# Recognition of CheX by an antibody Fv

The target was CheX, a chemotaxis phosphatase from an unclassified member of the Lachnospiraceae. Its binding site spanned helices and loops that mixed acidic, basic and hydrophobic side chains.

Target sequence, possibly a single domain: MANSDIYVAELTSNLRKFVDDSVTERPTYISPDIPSGCYISQNITGDYNAVSAIYGDKEALRQFSVNYAKMELEEYSEVVDELASDFLNLHNGLFVVRLSREFSTESSLDPPMFDPDKAVSAENRTIHMIPYDFSFGSLVFVLIE

Starting Fv: VH: DVQLQESGPSLVKPSQTLSLTCSVTGDSRSLSGISWIRKFPGNRLEYMGYVYNDRRAYYNPSLKSRISITRDTSKNQYYLDLNSVTTEDTATYYCANAFLNYWGQGTLVTVSA VL: DIVLTQSPATLSVTPGNSVSLSCRASQSVDDYVHWYQQKSHESPRLLIKFAFVLLSGIPSRFSGSGSGTDFTLSINSVETEDFGMYFCQQNYKKHYTFGGGTKLEIK

Predicted starting complex, target first:
């Protein structure tokens, strides 16, 4: 019933559909700090306000983006971050539609970001850490609300 | 916000090399990869290929012997070279981001003697 | 190559009526079909990703459905700004392909 519970339920479903049908979630937890190197993100604004992000090992991100985009990416490069941010846009779009159907809310998505020099900030908000184990490695999604 | 702009000649003679530039301008981060797409008269679209860095490109097999897509990381510019053109290469040429979310304005190239 | 066949080639409609545009793939592409609109003198504009996901800023009268080989773009209550070309595109296999397009025109 909490927005974060709905976020995680949508995220697991979207990851299985678009990235890895064998992905398993680990327990969500609250963190006092945002992990170093968390810059692939998207702002949700409007009736619901949050920052959505993904971070993890570069090789895991590479394979994540390969699975998502069906592109041949033999090595990490900044295109991996762009594709990962596009997945956030897909997921967050589906998520805000669900919030609209269930609660008659209206929210918008800012363009996704993947600039390493613009790390995500949480100031006085709750940081949900949403870890996943994929067949190719582990990644963590972050929801700051 | 990122803007893509194609540039190059509008007229090329048969057997020459068609060379186009995609310039990336605007916000914060440059695009990390570029796709090239062309639209023939009669509205048929053809995906030509993409590049991610200066060493990694994918080419449509039908063009593989004639096409080169490259990147100049220092200038936020990407290049399309198509060798040995014929009148069948007359089309509007577009660059787009890697996932085809947004496209440049397109540039018409006519191949004619 | 995966061939995408769009039908009809041309669809004439009076504004206010609803239409459906078909895209058929020569083999299964799961949900990896995307829909673009291209108006005269404009670049293609992505409307729908992954068969059914409507992008932010696209009017809700647009919707997509289908999976596997048969895909549909629907426009509920067509407006005058909707006239133009519509293309489907697949990215299930490298060497992405486009459908031949459907021209939506005023009746």
């Amino acid at each position: 019933m909490a927005n974060s519970d709905i976020y995680v339920a949508e995220l697991t479903s979207n990851l299985r559909k678009f990235v890895d049908d064998s992905v398993t979630e680990r327990p969500t937890y609250i963190s006092p700090d945002i992990p170093s190197g968390c810059y692939i993100s998207q702002n949700i604004t409007g009736d619901y306000n949050a920052v959505s992000a993904i971070y993890g090992d570069k090789e895991a991100l590479r394979q994540f983006s390969v699975n998502y985009a069906k592109m041949e990416l033999e090595e990490y490069s900044e295109v991996v971050d762009e594709l990962a941010s596009d997945f956030l846009n897909l997921h967050n779009g589906l998520f805000v539609v669900r919030l609209s159907r269930e609660f008659s809310t209206e929210s918008s998505l800012d363009p996704p970001m993947f600039d390493p020099d613009k790390a995500v900030s949480a100031e006085n908000r709750t940081i949900h850490m949403i870890p996943y184990d994929f067949s190719f490695g582990s990644l963590v999604f972050v929801l700051i609300e | 916000d990122v803007q893509l702009q194609e540039s190059g000649p509008s007229l090329v003679k048969p057997s020459q090399t068609l060379s186009l530039t995609c310039s990336v301008t605007g916000d914060s981060r440059s695009l990390s990869g570029i796709s090239w797409i062309r639209k023939f008269p009669g509205n048929r679209l053809e995906y030509m290929g993409y590049v991610y860095n200066d060493r990694r490109a994918y080419y449509n097999p039908s063009l593989k012997s004639r096409i080169s897509i490259t990147r100049d990381t220092s200038k936020n510019q990407y290049y399309l070279d198509l060798n040995s053109v014929t009148t069948e290469d007359t089309a509007t040429y577009y660059c787009a981001n890697a996932f085809l979310n947004y496209w440049g304005q397109g540039t018409l190239v006519t191949v004619s003697a | 190559d995966i061939v995408l066949t769009q039908s009809p080639a041309t669809l004439s409609v009076t504004p206010g009526n609803s239409v459906s545009l078909s895209c058929r793939a020569s083999q299964s592409v799961d949900d990896y079909v995307h829909w673009y609109q291209q108006k005269s003198h404009e670049s293609p504009r992505l409307l729908i990703k992954f068969a059914f996901v409507l992008l932010s800023g696209i009017p809700s009268r647009f919707s997509g459905s289908g999976s596997g080989t048969d895909f549909t773009l629907s426009i509920n209550s067509v407006e005058t700004e909707d006239f133009g070309m519509y293309f489907c595109q697949q990215n299930y296999k490298k060497h992405y392909t486009f459908g031949g397009g459907t021209k939506l025109e005023i009746k």

HC and LC denote the binder's heavy and light chains, each numbered sequentially. All structures and outcomes were computed, and none was checked by experiment.

## Trial 1: HC S28H and LC F50V

HC Ser28 had no steady target contact, whereas LC Phe50, in CDR-L2, lay against target Phe18, Tyr68 and Leu90. The pair was expected to weaken binding greatly, and the starting design remained the incumbent. No reliable pose emerged, but valine was plausibly too small for that hydrophobic patch.

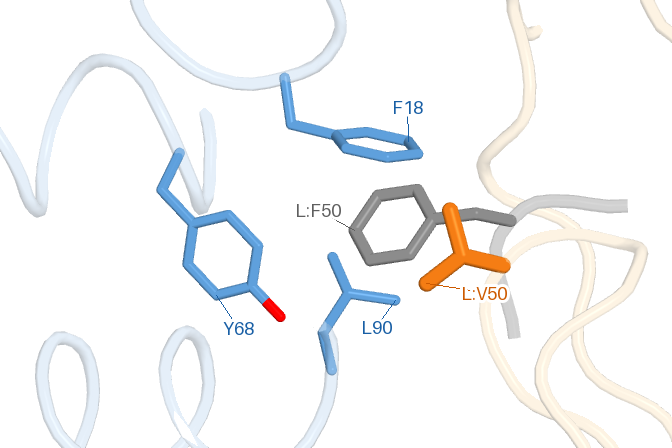
LC F50V with target Phe18, Tyr68 and Leu90, showing the old side chain in gray, the new in orange and the target in blue. Dashes in these pictures mark polar contacts in a single prediction; the description keeps to bonds found in a majority of the models.

## Trial 2: HC S28R and LC Y96V

HC Ser28 lacked a steady partner, while LC Tyr96, in CDR-L3, hydrogen-bonded to the backbone of target Ala69. Introduced together, the changes were a large predicted setback and were dropped. Neither new residue held the target steadily, and HC Tyr50 lost target Met71 and Glu72. The ring at LC 96 may have supported neighboring contacts.

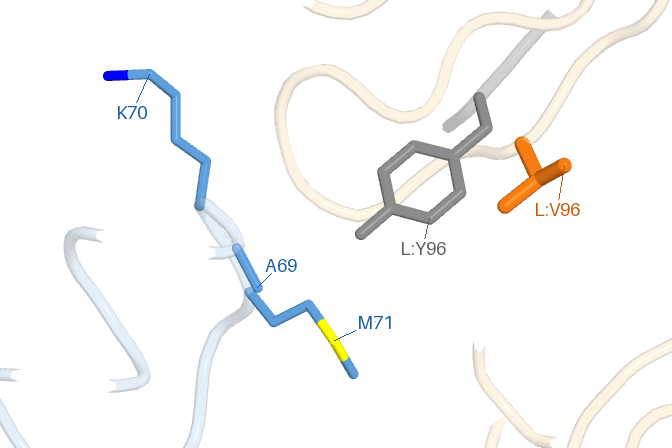
LC Y96V with target Ala69, Lys70 and Met71.

## Trial 3: LC F50M

This change replaced only the ring resting on target Phe18, Tyr68 and Leu90. Against the incumbent, modelled binding was far weaker, so phenylalanine stayed. The pose was uncertain, but because methionine is also hydrophobic, the result suggested a need for aromatic shape.

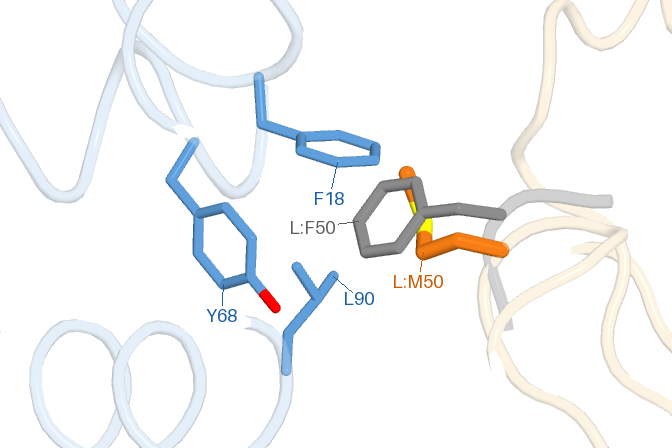
LC F50M with target Phe18, Tyr68 and Leu90.

## Trial 4: HC I34W and LC Y96W

HC Ile34, in CDR-H1, made no lasting contact, and LC Tyr96 bonded to the target's Ala69 backbone. The predicted outcome was a gain of affinity, and both changes were kept.

HC Trp34 lay against target Glu78 and Val79 and hydrogen-bonded to Glu82. LC Trp96 met target Met71, while LC Asn91 took over the Ala69 bond. The larger rings probably filled unused space, though neither could be credited alone.

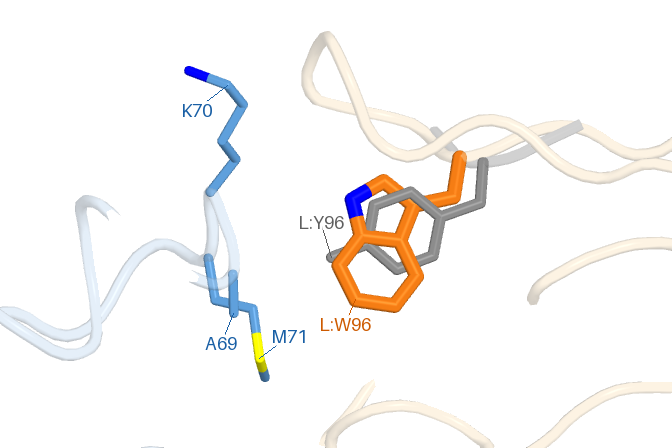
LC Y96W with target Ala69, Lys70 and Met71.

## Trial 5: LC Y32W

LC Tyr32, in CDR-L1, rested on target Lys70. Tryptophan was expected to improve binding and joined the incumbent. It kept Lys70 and also reached target Phe18, so its broader ring may have helped by spanning both.

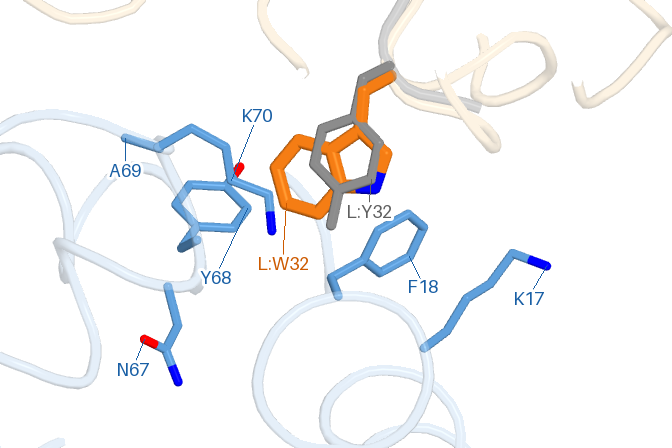
LC Y32W with target Lys17, Phe18, Asn67, Tyr68, Ala69 and Lys70.

## Trial 6: HC F99L

HC Phe99, in CDR-H3, touched target Tyr68, Ala69, Leu83 and Asp86. In this binder, leucine was a predicted setback and was discarded. It gained target Glu82 but lost Tyr68 and Ala69, and HC Asn101 lost its bond to Asp86. Shorter reach was a possible cause.

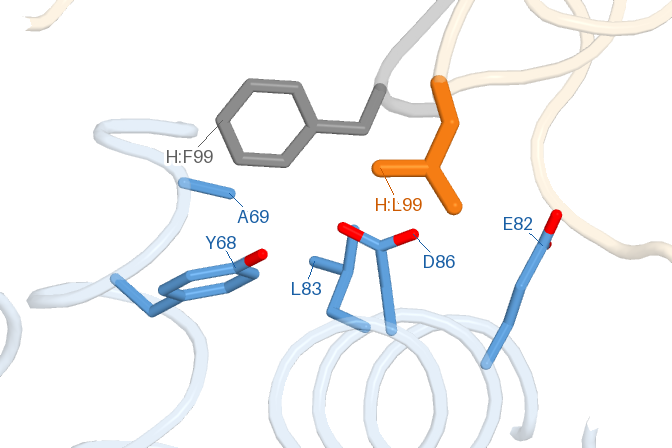
HC F99L with target Tyr68, Ala69, Glu82, Leu83 and Asp86.

## Trial 7: HC A98Q

HC Ala98, in CDR-H3, sat against target Met71 and Leu83. Compared with the incumbent, the variant was computed to bind far more weakly and was rejected. It had no dependable pose, but a longer, polar side chain probably fitted poorly against these hydrophobic partners.

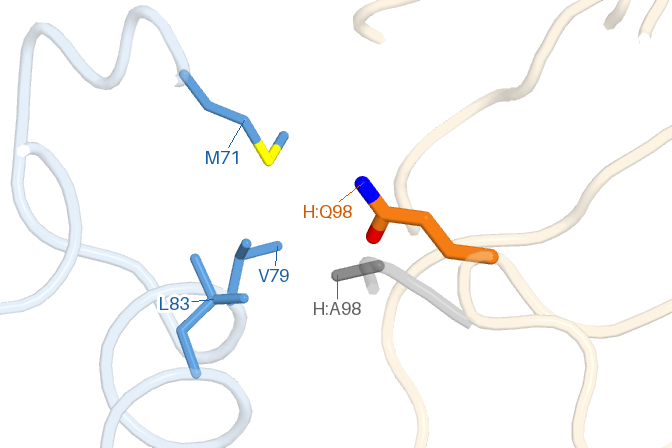
HC A98Q with target Met71, Val79 and Leu83.

## Trial 8: HC L31A and LC W32R

HC Leu31 grazed target Glu82 and Phe114, and LC Trp32 covered Phe18 and Lys70. The prediction was essentially unchanged affinity, and the incumbent stood.

HC Ala31 had no steady contact. LC Arg32 lay along target Lys70 and hydrogen-bonded to the backbones of Phe18, Asn67 and Tyr68. Those bonds may have offset the lost ring and the nearby like charge.

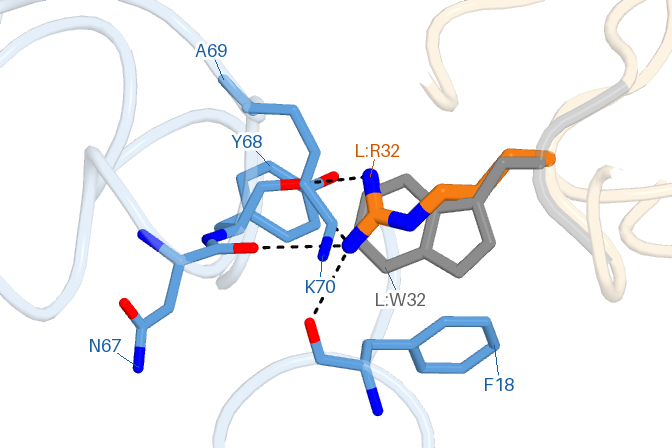
LC W32R with target Phe18, Asn67, Tyr68, Ala69 and Lys70.

## Trial 9: HC R29K and HC A98E

HC Arg29, in CDR-H1, touched target Asp115 and shared a backbone hydrogen bond with Phe114; HC Ala98 contacted Met71 and Leu83. The changes were expected to weaken binding sharply and were dropped. No trustworthy pose resulted. Burying glutamate seemed the likelier cause, given the glutamine result, although lysine could have contributed.

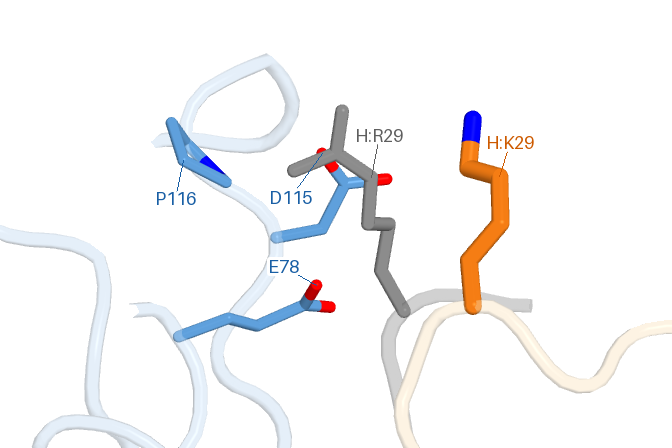
HC R29K with target Glu78, Asp115 and Pro116.

## Trial 10: HC Y50I and LC D31K

HC Tyr50, in CDR-H2, touched target Met71 and bonded to the Glu72 backbone. LC Asp31, in CDR-L1, formed a salt bridge with target Lys17. Together, the changes were a major predicted setback and were not kept. The pose was unresolved, but losing the hydroxyl and facing lysine with lysine were both plausible costs.

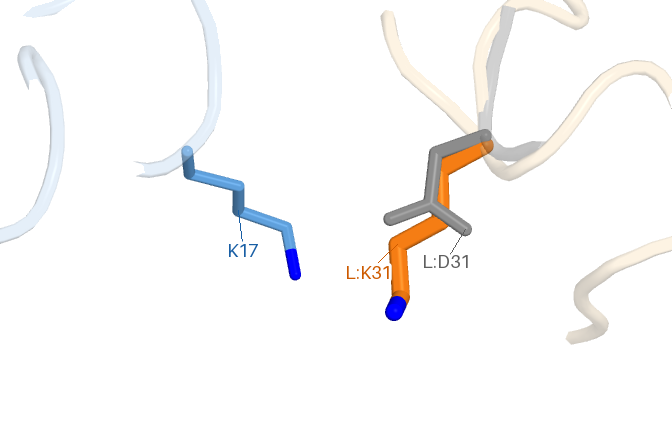
LC D31K with target Lys17, the variant superimposed on the earlier pose.

## Trial 11: HC N53K and LC F50S

HC Asn53, in CDR-H2, hydrogen-bonded to target Glu75, and LC Phe50 covered Phe18, Tyr68 and Leu90. Modelled binding was far weaker than for the incumbent, which stayed.

The pose shifted, with HC Lys53 forming a salt bridge to target Glu78 and LC Ser50 touching Lys70. As in earlier trials, removing the ring from the hydrophobic patch was the probable cost.

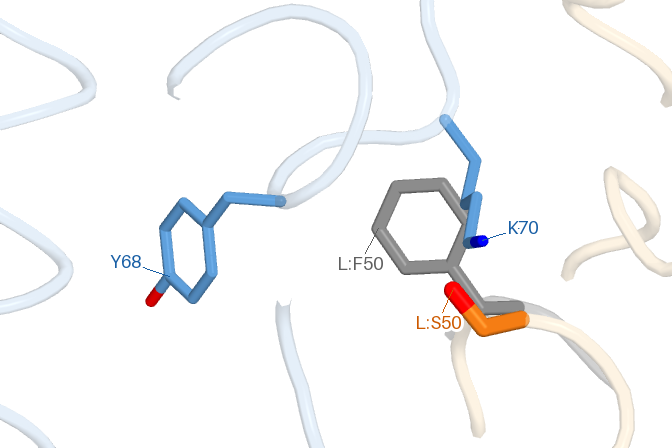
LC F50S with target Tyr68 and Lys70, the old binder superimposed on the new pose.

## Trial 12: LC D31Y

LC Asp31 paired with target Lys17. The predicted outcome was a large loss of affinity, so aspartate remained. Tyrosine only brushed target Lys17 and Phe18, and several HC contacts rearranged. Both replacements tried here removed the negative charge, suggesting that the salt bridge mattered.

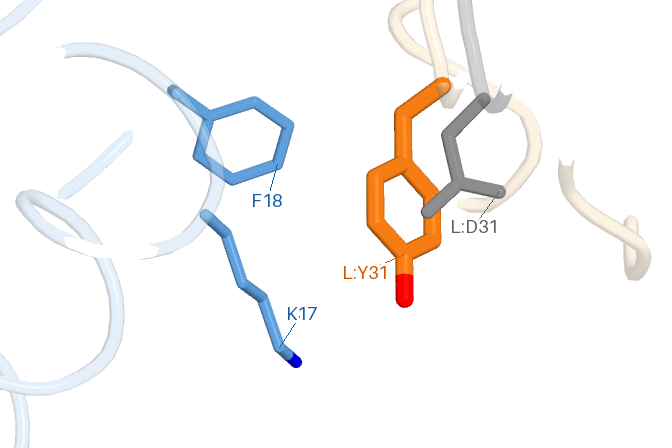
LC D31Y with target Lys17 and Phe18.

## Trial 13: HC N53T and LC K94L

HC Asn53 bonded to target Glu75, while LC Lys94, in CDR-L3, lay against Glu72 in a salt bridge. The pair was expected to improve binding and was carried forward.

HC Thr53 rested on target Glu75, and LC Leu94 on Met71 and Glu72. HC Arg56 and Tyr58 added packing against target Glu75 and Glu72, respectively. Closer packing apparently outweighed the lost polar bonds, though neither change was tested alone.

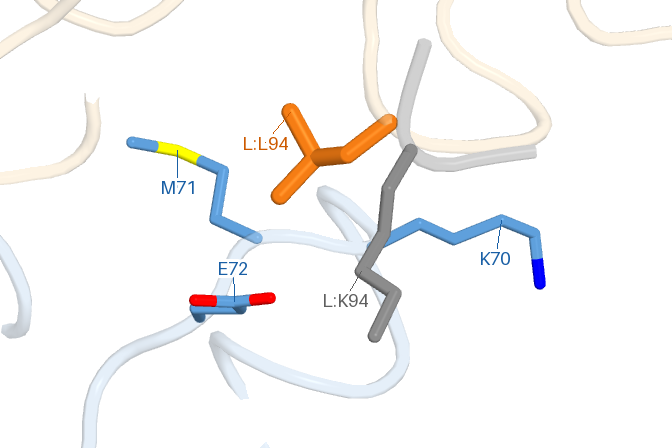
LC K94L with target Lys70, Met71 and Glu72.

## Trial 14: HC F99L and HC N101R

HC Phe99 contacted target Tyr68, Ala69, Leu83 and Asp86, and HC Asn101 bonded to Asp86. Introduced together, the changes were roughly neutral for predicted binding and were not adopted. Leucine retained only Leu83 and Asp86, and arginine found no steady partner. The contacts did not explain why F99L was tolerated here but not earlier.

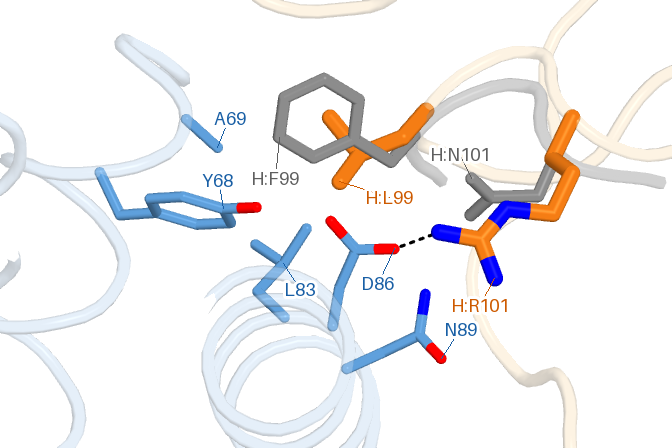
HC F99L and N101R with target Tyr68, Ala69, Leu83, Asp86 and Asn89.

## Trial 15: HC Y52F and HC R55G

In CDR-H2, HC Tyr52 touched target Glu72, Leu73 and Val79 and hydrogen-bonded with Ser77 and the Glu74 backbone; HC Arg55 skimmed Glu75. Against the incumbent, computed binding was weaker, and the pair was dropped.

In a shifted pose, HC Phe52 touched target Met71 and Val79 without either hydrogen bond, and HC Gly55 had no steady contact. The hydroxyl may have positioned the loop, although glycine's flexibility could also have mattered.

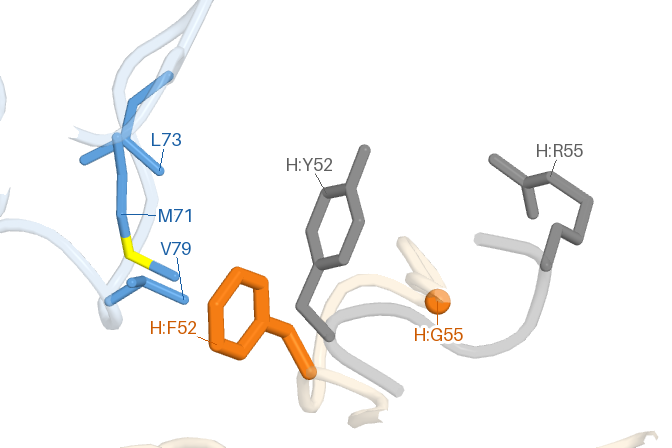
HC Y52F and R55G with target Met71, Leu73 and Val79, the old binder superimposed on the new pose.

## The resulting design

The best design carried HC I34W and N53T with LC Y32W, K94L and Y96W. Its interface was modelled confidently, and it was predicted to bind far better than the start.

Final Fv: VH: DVQLQESGPSLVKPSQTLSLTCSVTGDSRSLSGWSWIRKFPGNRLEYMGYVYTDRRAYYNPSLKSRISITRDTSKNQYYLDLNSVTTEDTATYYCANAFLNYWGQGTLVTVSA VL: DIVLTQSPATLSVTPGNSVSLSCRASQSVDDWVHWYQQKSHESPRLLIKFAFVLLSGIPSRFSGSGSGTDFTLSINSVETEDFGMYFCQQNYKLHWTFGGGTKLEIK

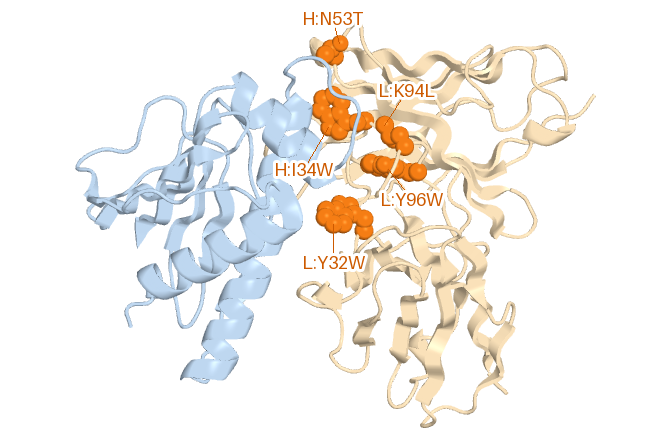
The final complex, with the target pale blue, the binder pale orange and the changed side chains as orange spheres.

## What the predictions favored

The predictions favored phenylalanine at LC 50 against target Phe18, Tyr68 and Leu90, aspartate at LC 31 opposite target Lys17, and a small alanine at HC 98 beside target Met71 and Leu83. Single changes at each were very costly. At LC 32, tryptophan outperformed tyrosine, and arginine appeared tolerable. Phenylalanine was the safer choice at HC 99.

Paired changes supported, less directly, tryptophans at HC 34 and LC 96, hydrogen-bonding tyrosines at HC 50 and 52, and packing from HC Thr53 and LC Leu94 along the target's Met71 to Glu75 loop.

The changes to avoid were removing the LC 50 ring, breaking the Lys17 salt bridge and placing larger polar residues at HC 98. Although the site was rich in acidic residues, no variant that introduced lysine or arginine improved predicted binding.